The target is a CHRD domain-containing protein from Phanerochaete carnosa: MSHTAEGTIRAQGPNRFVANFIMPNGQLRSFVASIDPPTDNITTSTATLTWSDDNQLNGQDRYSGTLGADVTITLVRGPTMKGTLQEPVDPTQAIVGNGYWIIS

The starting binder is a nanobody (VHH) of 119 residues: QLQLVESGGGLVQPGGSLRLSCEASGSTSSIVMMAWYRQAPGKQRELVAWINGGGRTKYADSVKGRFTISRDNAKNTVYLQMNSLRPEDTAIYYCAALTEIDDIWGIHWGKGTPVTVSS

Predicted structure:
């Protein structure tokens, strides 16, 4: 039912991030999203994606998240991403945004 | 161009061992992770193990304690030591290199090396 994959979250300037994940079957899935309020402090060394149905990992989605010692991102369609920030954020900060999945 | 060449596959009896090698050449500076996948006839390709630039590793549950992924310090070659082989390990084993260019990952595959575990 629940699946996990390993990857990273990388800032793409203060307004965007890219999260890359390698699926157990060798397919790549990337989520490219906006960041509101802007911050470039969202980069992880590693990140874990958790989902229940592969159909959650395509198309457009919205998210909410928090930045602290970790980043946690929860997509409206169900997937979650978690990783340890390279530079912890204190005090914790809420973020929101929208994005889309790239399948390769 | 990035090229991956696997070697070390073959026929082995149950309980035996094999060591697979994968040499990367060409544009290797963008590689962030090396992995072994396998695909048995009629099955989906599945992760066996990966190793990242920092030396962190992960293994599929079916191979933990039996397989070890490692790499050369030069980062051009990754190995898979396969011990206590079972018939269900029979598959074509593929080396994969995950690259990162402008924060986007790509994946490059070798041609595969067959492993047969049979009495």
């Amino acid at each position: 039912m629940s699946h996990t994959a390993e990857g990273t979250i990388r800032a793409q300037g203060p307004n965007r991030f890219v999260a890359n994940f390698i699926m157990p079957n060798g397919q790549l899935r990337s989520f490219v999203a906006s960041i509101d309020p802007p911050t470039d402090n969202i980069t992880t060394s590693t990140a874990t994606l958790t989902w229940s149905d592969d159909n959650q990992l395509n198309g457009q989605d919205r998210y909410s998240g928090t930045l602290g010692a970790d980043v946690t991102i929860t997509l409206v369609r169900g997937p979650t991403m978690k990783g340890t920030l390279q530079e912890p954020v204190d005090p914790t900060q809420a973020i929101v945004g929208n994005g889309y999945w790239i399948i390769s | 161009q990035l090229q991956l060449v696997e070697s070390g596959g073959g026929l082995v009896q149950p309980g035996g061992s094999l060591r697979l090698s994968c040499e990367a050449s060409g544009s290797t500076s963008s590689i962030v992770m090396m992995a072994w996948y396998r695909q048995a006839p009629g099955k989906q390709r599945e992760l066996v193990a990966w190793i990242n630039g920092g030396g962190r590793t992960k293994y599929a549950d079916s191979v933990k304690g039996r397989f070890t992924i490692s790499r050369d310090n030069a980062k051009n070659t990754v190995y898979l030591q396969m011990n206590s082989l079972r018939p269900e390990d029979t598959a074509i084993y593929y080396c994969a290199a995950l690259t990162e260019i402008d924060d986007i990952w790509g994946i490059h595959w070798g041609k595969g090396t067959p492993v047969t575990v049979s009495s």

The site lies mostly on the target's strands, which present charged Glu6 and Arg10, polar Gln12 and Asn20, and hydrophobic Val18, Ile22 and Leu28, with a loop at Pro24 and Asn25. The nanobody meets it with CDR3, CDR2 and several framework residues. Numbering is sequential along each chain and follows no antibody scheme.

All structures and outcomes here are computational predictions, not experimental measurements. Each step makes a substitution in the template, meaning the best binder design so far.

Step 1. What is the effect of lysine in place of Arg56, in CDR2?

Result: The calculation finds little difference, and the template keeps arginine. Either side chain only grazes the target's Thr46, so the exchange preserves the positive charge and disturbs no substantial contact.

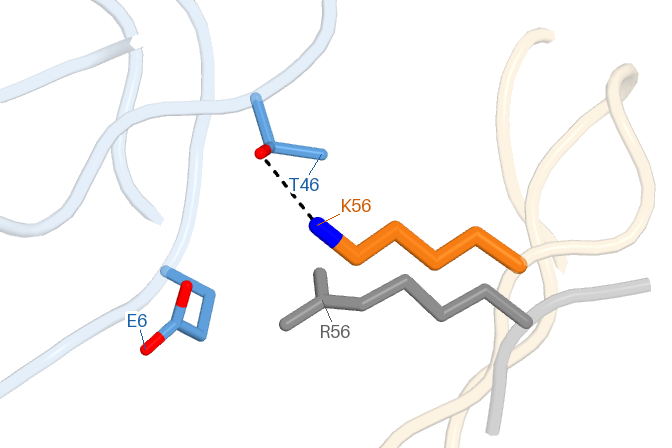
Lysine (new, orange) in place of Arg56 (old, gray), with the target's Glu6 and Thr46 in blue. In every panel, a dashed line is a polar contact in that particular model; the discussion ignores those that don't recur across predictions.

Step 2. How does the design fare with asparagine in place of Trp105, in CDR3?

Result: This is a predicted loss, so tryptophan stays. Its rings lie against the target's Gly7, Thr8, Asn20, Phe21, Ile22 and Leu28, and a backbone hydrogen bond ties it to Asn20. The variant cannot be placed reliably on the target, plausibly because a small amide leaves this broad patch uncovered.

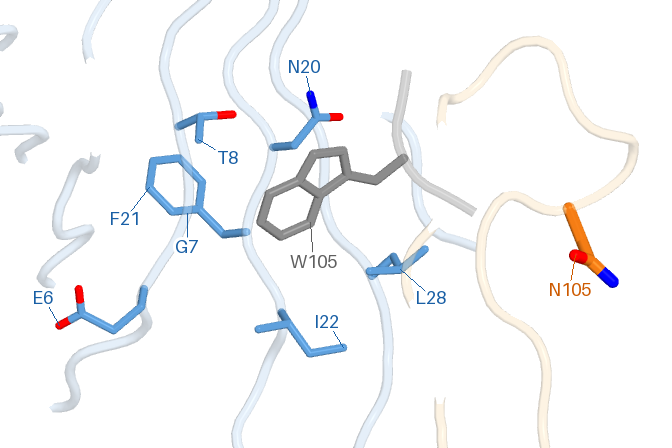
Asparagine in place of Trp105, overlaid on the template's pose, with target residues including Thr8, Asn20, Ile22 and Leu28.

Step 3. What follows from arginine in place of Lys58, in CDR2?

Result: The two are about level by the score, and lysine remains. A salt bridge to the target's Glu6 gives way to a hydrogen bond with its Thr4. Either the new bond compensates or the bridge contributes little.

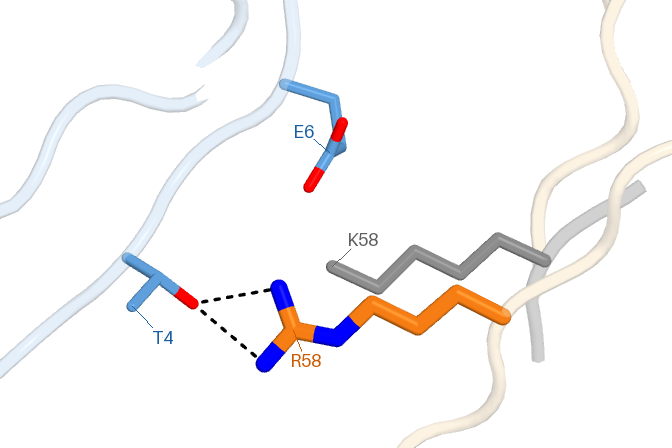
Arginine in place of Lys58, with the target's Thr4 and Glu6.

Step 4. What happens with alanine in place of Asp103, in CDR3?

Result: The substitution is favored by the calculation and enters the template. Aspartate rests against the target's Arg10 without forming a salt bridge, whereas alanine sits against the target's Val18. The backbone hydrogen bond to target Asn20 survives. A methyl group probably suits the hydrophobic valine and avoids the cost of partly burying a charge.

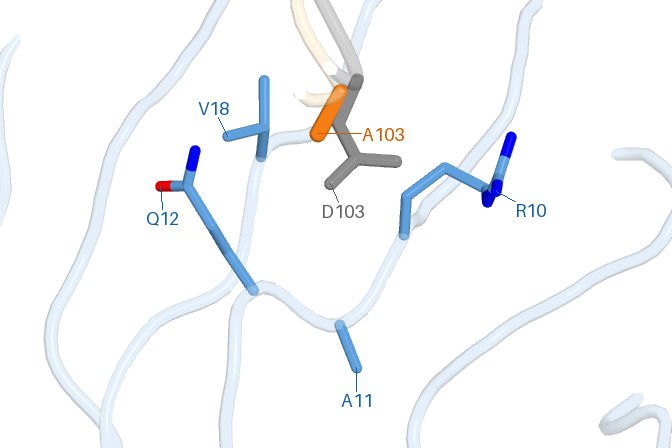
Alanine in place of Asp103, with the target's Arg10, Ala11, Gln12 and Val18.

Step 5. How does valine in place of Trp105 compare with the template?

Result: It is inferior by the score and is set aside. Valine still reaches the target's Asn20 and Leu28, but not Gly7, Thr8 or Ile22, and the backbone hydrogen bond to Asn20 goes. The binder's Lys58, Asp102 and Ala103 also lose contacts, while its Met33 and Tyr37 gain some. Hydrophobic character without tryptophan's reach appears insufficient.

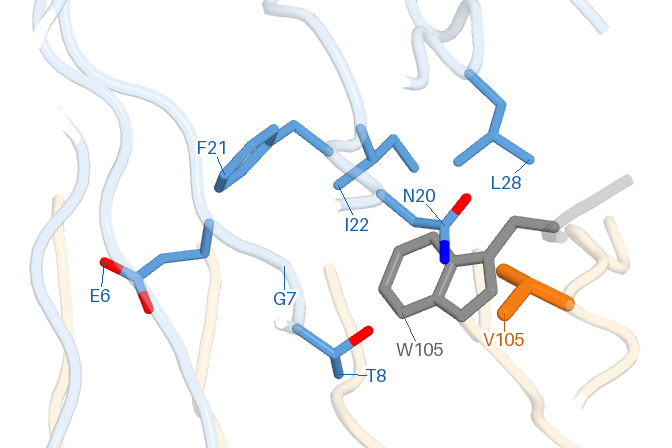
Valine in place of Trp105, with target residues including Gly7, Thr8, Asn20 and Leu28.

Step 6. What does serine in place of the binder's Asp102 do?

Result: The prediction hardly moves, and the template is unchanged. Both versions of this CDR3 residue make a backbone hydrogen bond to the target's Gln12. A main-chain interaction can outlast a change of side chain, which may be why the charge is dispensable.

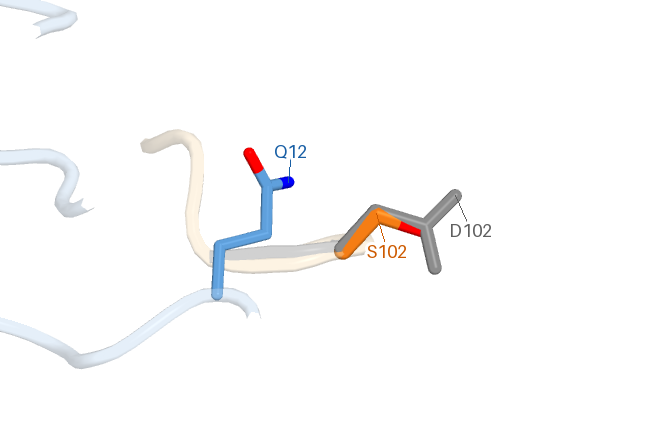
Serine in place of Asp102, with the target's Gln12.

Step 7. What comes of asparagine in place of the binder's Ile104, in CDR3?

Result: The calculation has no clear preference, so isoleucine is retained. Isoleucine leans on the target's Val18, while asparagine merely brushes Val18, Gln12 and Asn20. The binder's Ala103 meanwhile gains contact with the target's Arg10, perhaps offsetting the lost hydrophobic contact.

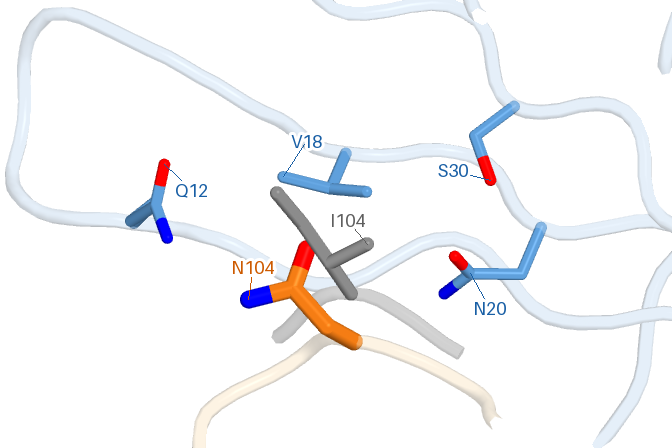
Asparagine in place of Ile104, with the target's Gln12, Val18, Asn20 and Ser30.

Step 8. What is the effect of histidine in place of Gly106, in CDR3?

Result: It brings a predicted gain and is carried forward. Histidine, like glycine, only skims the target's Leu28. Elsewhere the binder's Leu98 settles against that leucine, and its Lys58 loses the salt bridge to target Glu6. The benefit may be indirect: replacing flexible glycine could steady the loop in a shape that fits the hydrophobic patch.

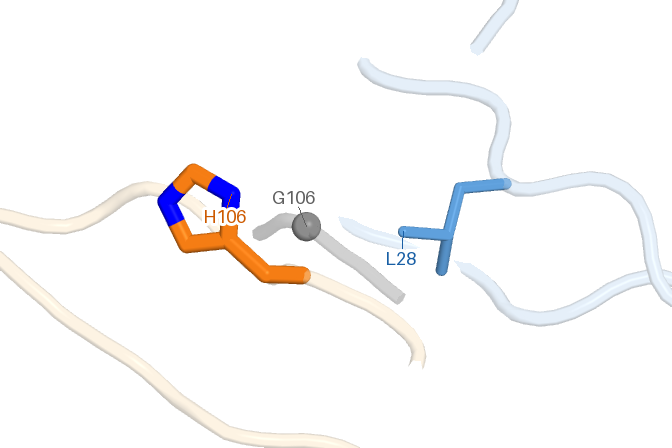
Histidine in place of Gly106, with the target's Leu28.

Step 9. How does the design fare with tryptophan in place of Glu100, in CDR3?

Result: The calculation strongly disfavors it, and glutamate stays. Glu100 lies along the target's Arg10 and forms a salt bridge with it, while the variant yields no dependable model of the complex. Losing the complementary charge is a likely cause, although the added bulk may also matter.

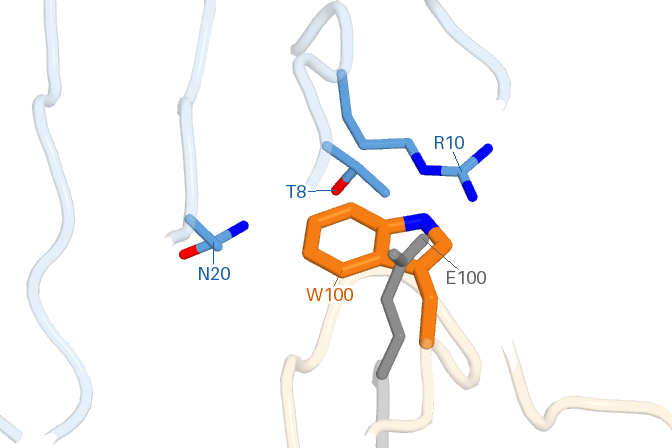
Tryptophan in place of Glu100, with the target's Thr8, Arg10 and Asn20.

Step 10. What does lysine in place of Arg56 do on the present template?

Result: Again there is no appreciable predicted change, and arginine is kept. Arg56 now forms a salt bridge with the target's Glu6, which lysine gives up for a glancing contact with target Thr46. As in step 3, an individual bridge to Glu6 seems to count for little.

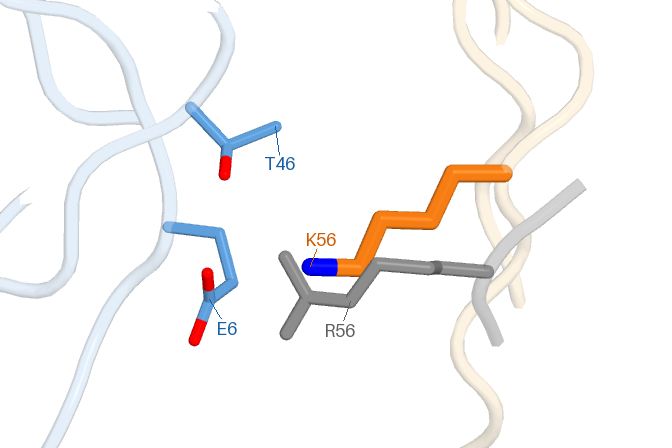
Lysine in place of Arg56 on the present template, with the target's Glu6 and Thr46.

Step 11. What happens with serine in place of Leu98, in CDR3?

Result: A loss is predicted, so the template keeps leucine. Leu98 nestles against the target's Ile22 and Leu28, which the short, polar serine scarcely reaches. The binder's Lys58 regains its bridge to target Glu6 and its Arg56 meets target Thr46, but these apparently cannot replace the hydrophobic fit.

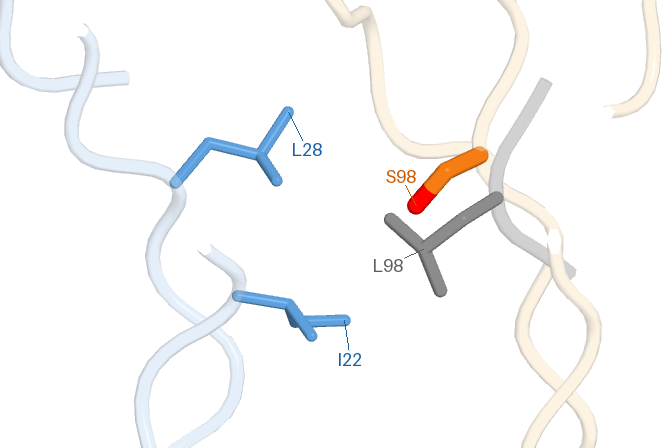
Serine in place of Leu98, with the target's Ile22 and Leu28.

Step 12. What follows from glutamine in place of Trp105?

Result: The variant is disfavored by the calculation and is dropped. Glutamine keeps both the contact and the backbone hydrogen bond with the target's Asn20, but lets go of Gly7, Thr8 and Leu28. The nanobody shifts, its Trp50 and Arg56 leaving target Glu6 as its Arg45 bonds to the backbone of target Asn25. Holding Asn20 alone seems not to be enough.

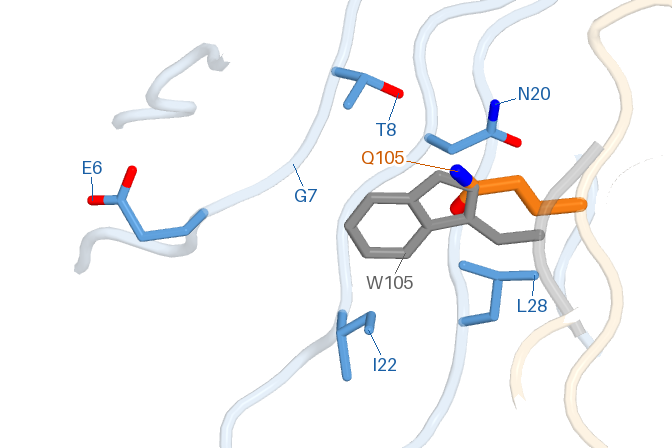
Glutamine in place of Trp105, with target residues including Gly7, Thr8, Asn20 and Leu28.

Step 13. How does phenylalanine in place of Glu100 compare with the template?

Result: It is far inferior by the score, and glutamate remains. Phenylalanine cannot form the salt bridge to the target's Arg10, and the binder's placement becomes uncertain. Aromatic rings can stack on arginine, yet neither ring tried here stands in for the acid, which suggests that the charge pairing matters.

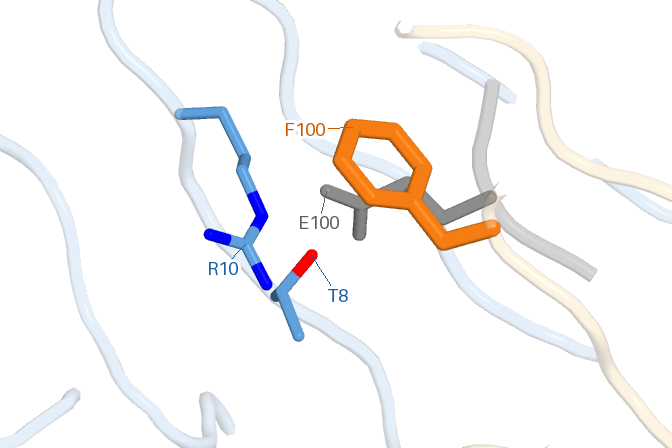
Phenylalanine in place of Glu100, with the target's Thr8 and Arg10.

Step 14. What comes of phenylalanine in place of Trp105?

Result: The predicted loss is large, and the template stands. The smaller ring meets the target's Thr8, Arg10 and Asn20, giving up Gly7, Leu28 and the backbone hydrogen bond to Asn20. The binder's Arg56, Leu98 and Ala103 lose contacts too, though its Tyr37 and Ile107 reach target Ile22. Tryptophan's particular shape appears to matter more than aromaticity. The contacts do not clearly explain why phenylalanine costs more than valine or glutamine.

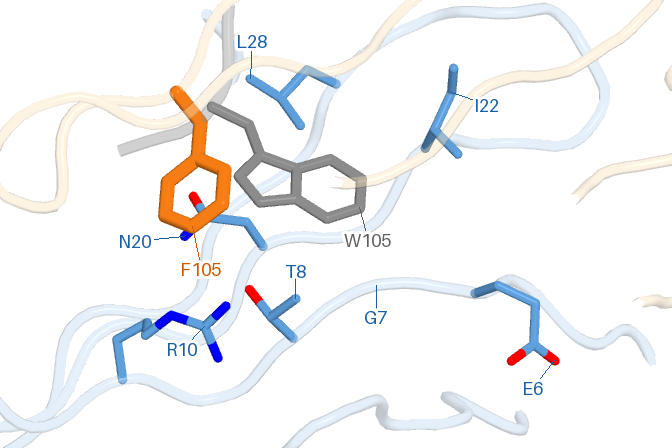
Phenylalanine in place of Trp105, with target residues including Thr8, Arg10, Asn20 and Leu28.

Step 15. What is the effect of arginine in place of Leu98?

Result: Arginine is inferior by the score and is not adopted. Where leucine fits against the target's Ile22 and Leu28, arginine makes only faint contact with Ile22. New contacts form with the target's Asn25, Val32 and Ser104, while others with its Glu6 and Arg10 are lost. Together with serine, this suggests that position 98 needs a nonpolar side chain, and that length is no substitute.

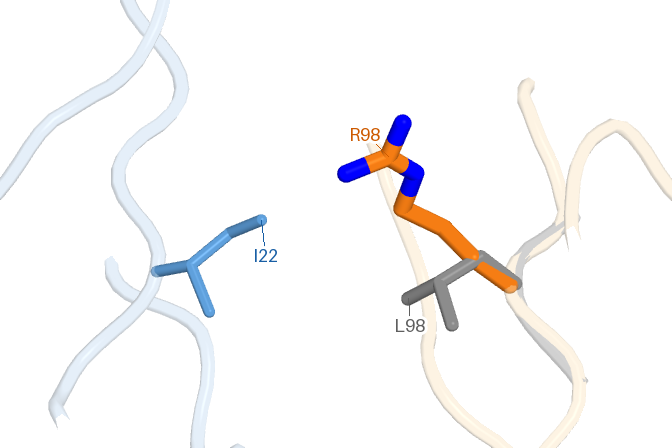
Arginine in place of Leu98, with the target's Ile22 and the earlier binder overlaid on the new pose.

Step 16. How does the design fare with lysine in place of Trp105?

Result: It is heavily disfavored by the calculation, so tryptophan stays. No trustworthy arrangement emerges to replace the one in which Trp105 covers the target's Gly7, Thr8, Asn20 and Leu28. A flexible, charged chain is presumably a poor match for that patch, and target Arg10 nearby may repel it.

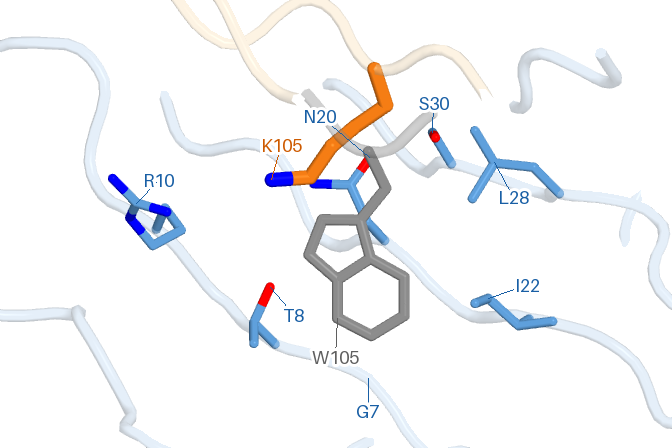
Lysine in place of Trp105, with target residues including Thr8, Arg10, Asn20 and Leu28.

Step 17. What happens with leucine in place of Thr99, in CDR3?

Result: The variant is superior by the score and becomes the template. Neither residue has a persistent contact with the target, but the binder's Trp105 regains contact with the target's Phe21. Leucine may shape the loop so that the tryptophan sits better, though direct contacts cannot explain the gain.

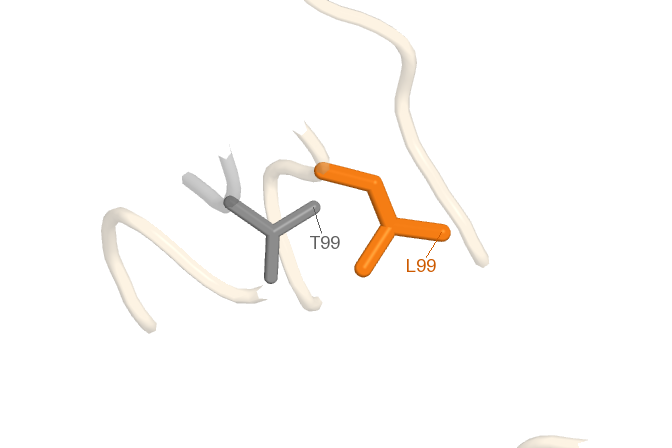
Leucine in place of Thr99, with no target residue near enough to be drawn.

Step 18. What does glutamine in place of the binder's Ile104 do?

Result: It gives a predicted loss, and isoleucine is kept. Isoleucine lies loosely among the target's Val18, Asn20, Ser30, Val32 and Ile102, whereas glutamine hydrogen-bonds to Ser30. The binder's Met33 and Leu47 leave target Ile22, and framework hydrogen bonding moves from target Gly26 to Met23 and Pro24. Since asparagine is tolerated here on an earlier template, this rearrangement is a likelier cause than polarity alone.

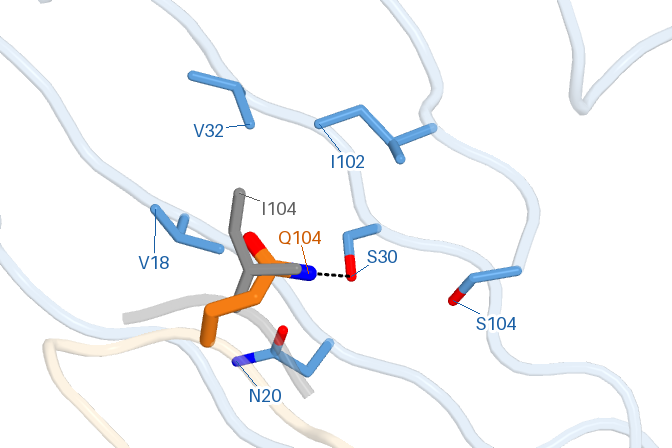
Glutamine in place of Ile104, with target residues including Val18, Ser30, Val32 and Ile102.

The best design overall is the template that results from step 17: QLQLVESGGGLVQPGGSLRLSCEASGSTSSIVMMAWYRQAPGKQRELVAWINGGGRTKYADSVKGRFTISRDNAKNTVYLQMNSLRPEDTAIYYCAALLEIDAIWHIHWGKGTPVTVSS

It carries leucine in place of Thr99, alanine in place of Asp103 and histidine in place of Gly106. It is far superior to the starting design by the score, and its interface is modelled with confidence.

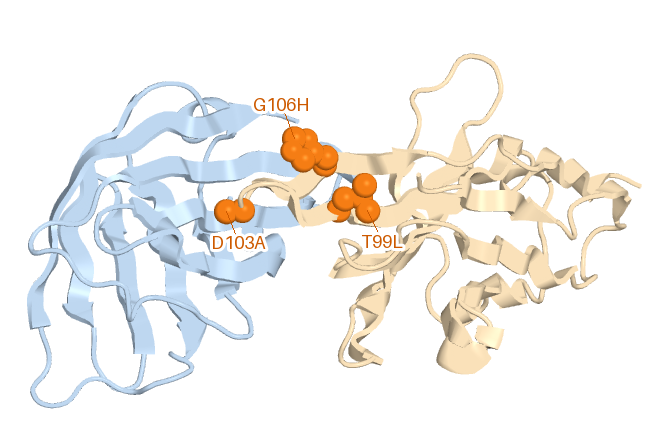
The whole final complex, with the target in pale blue, the binder in pale orange and the side chains that differ from the start as orange spheres.

Against this target, the predictions favor an interface carried by three CDR3 side chains. Position 105 calls for tryptophan, spread over the target's Gly7, Thr8, Asn20, Phe21 and Leu28. Position 100 calls for glutamate, paired with the target's Arg10, and position 98 for a hydrophobic residue such as leucine against the target's Ile22 and Leu28. Around these, the predictions favor a small, nonpolar alanine at 103 beside the target's Val18, along with leucine at 99 and histidine at 106, which probably act through the shape of the loop.

There is predicted latitude for exchanging lysine and arginine at binder positions 56 and 58, and for serine at 102, where the backbone makes the bond. The substitutions to avoid are replacements of Trp105, even by phenylalanine, aromatic rings at 100, polar or charged residues at 98, and glutamine at 104, whose new hydrogen bond comes with a less favored interface overall.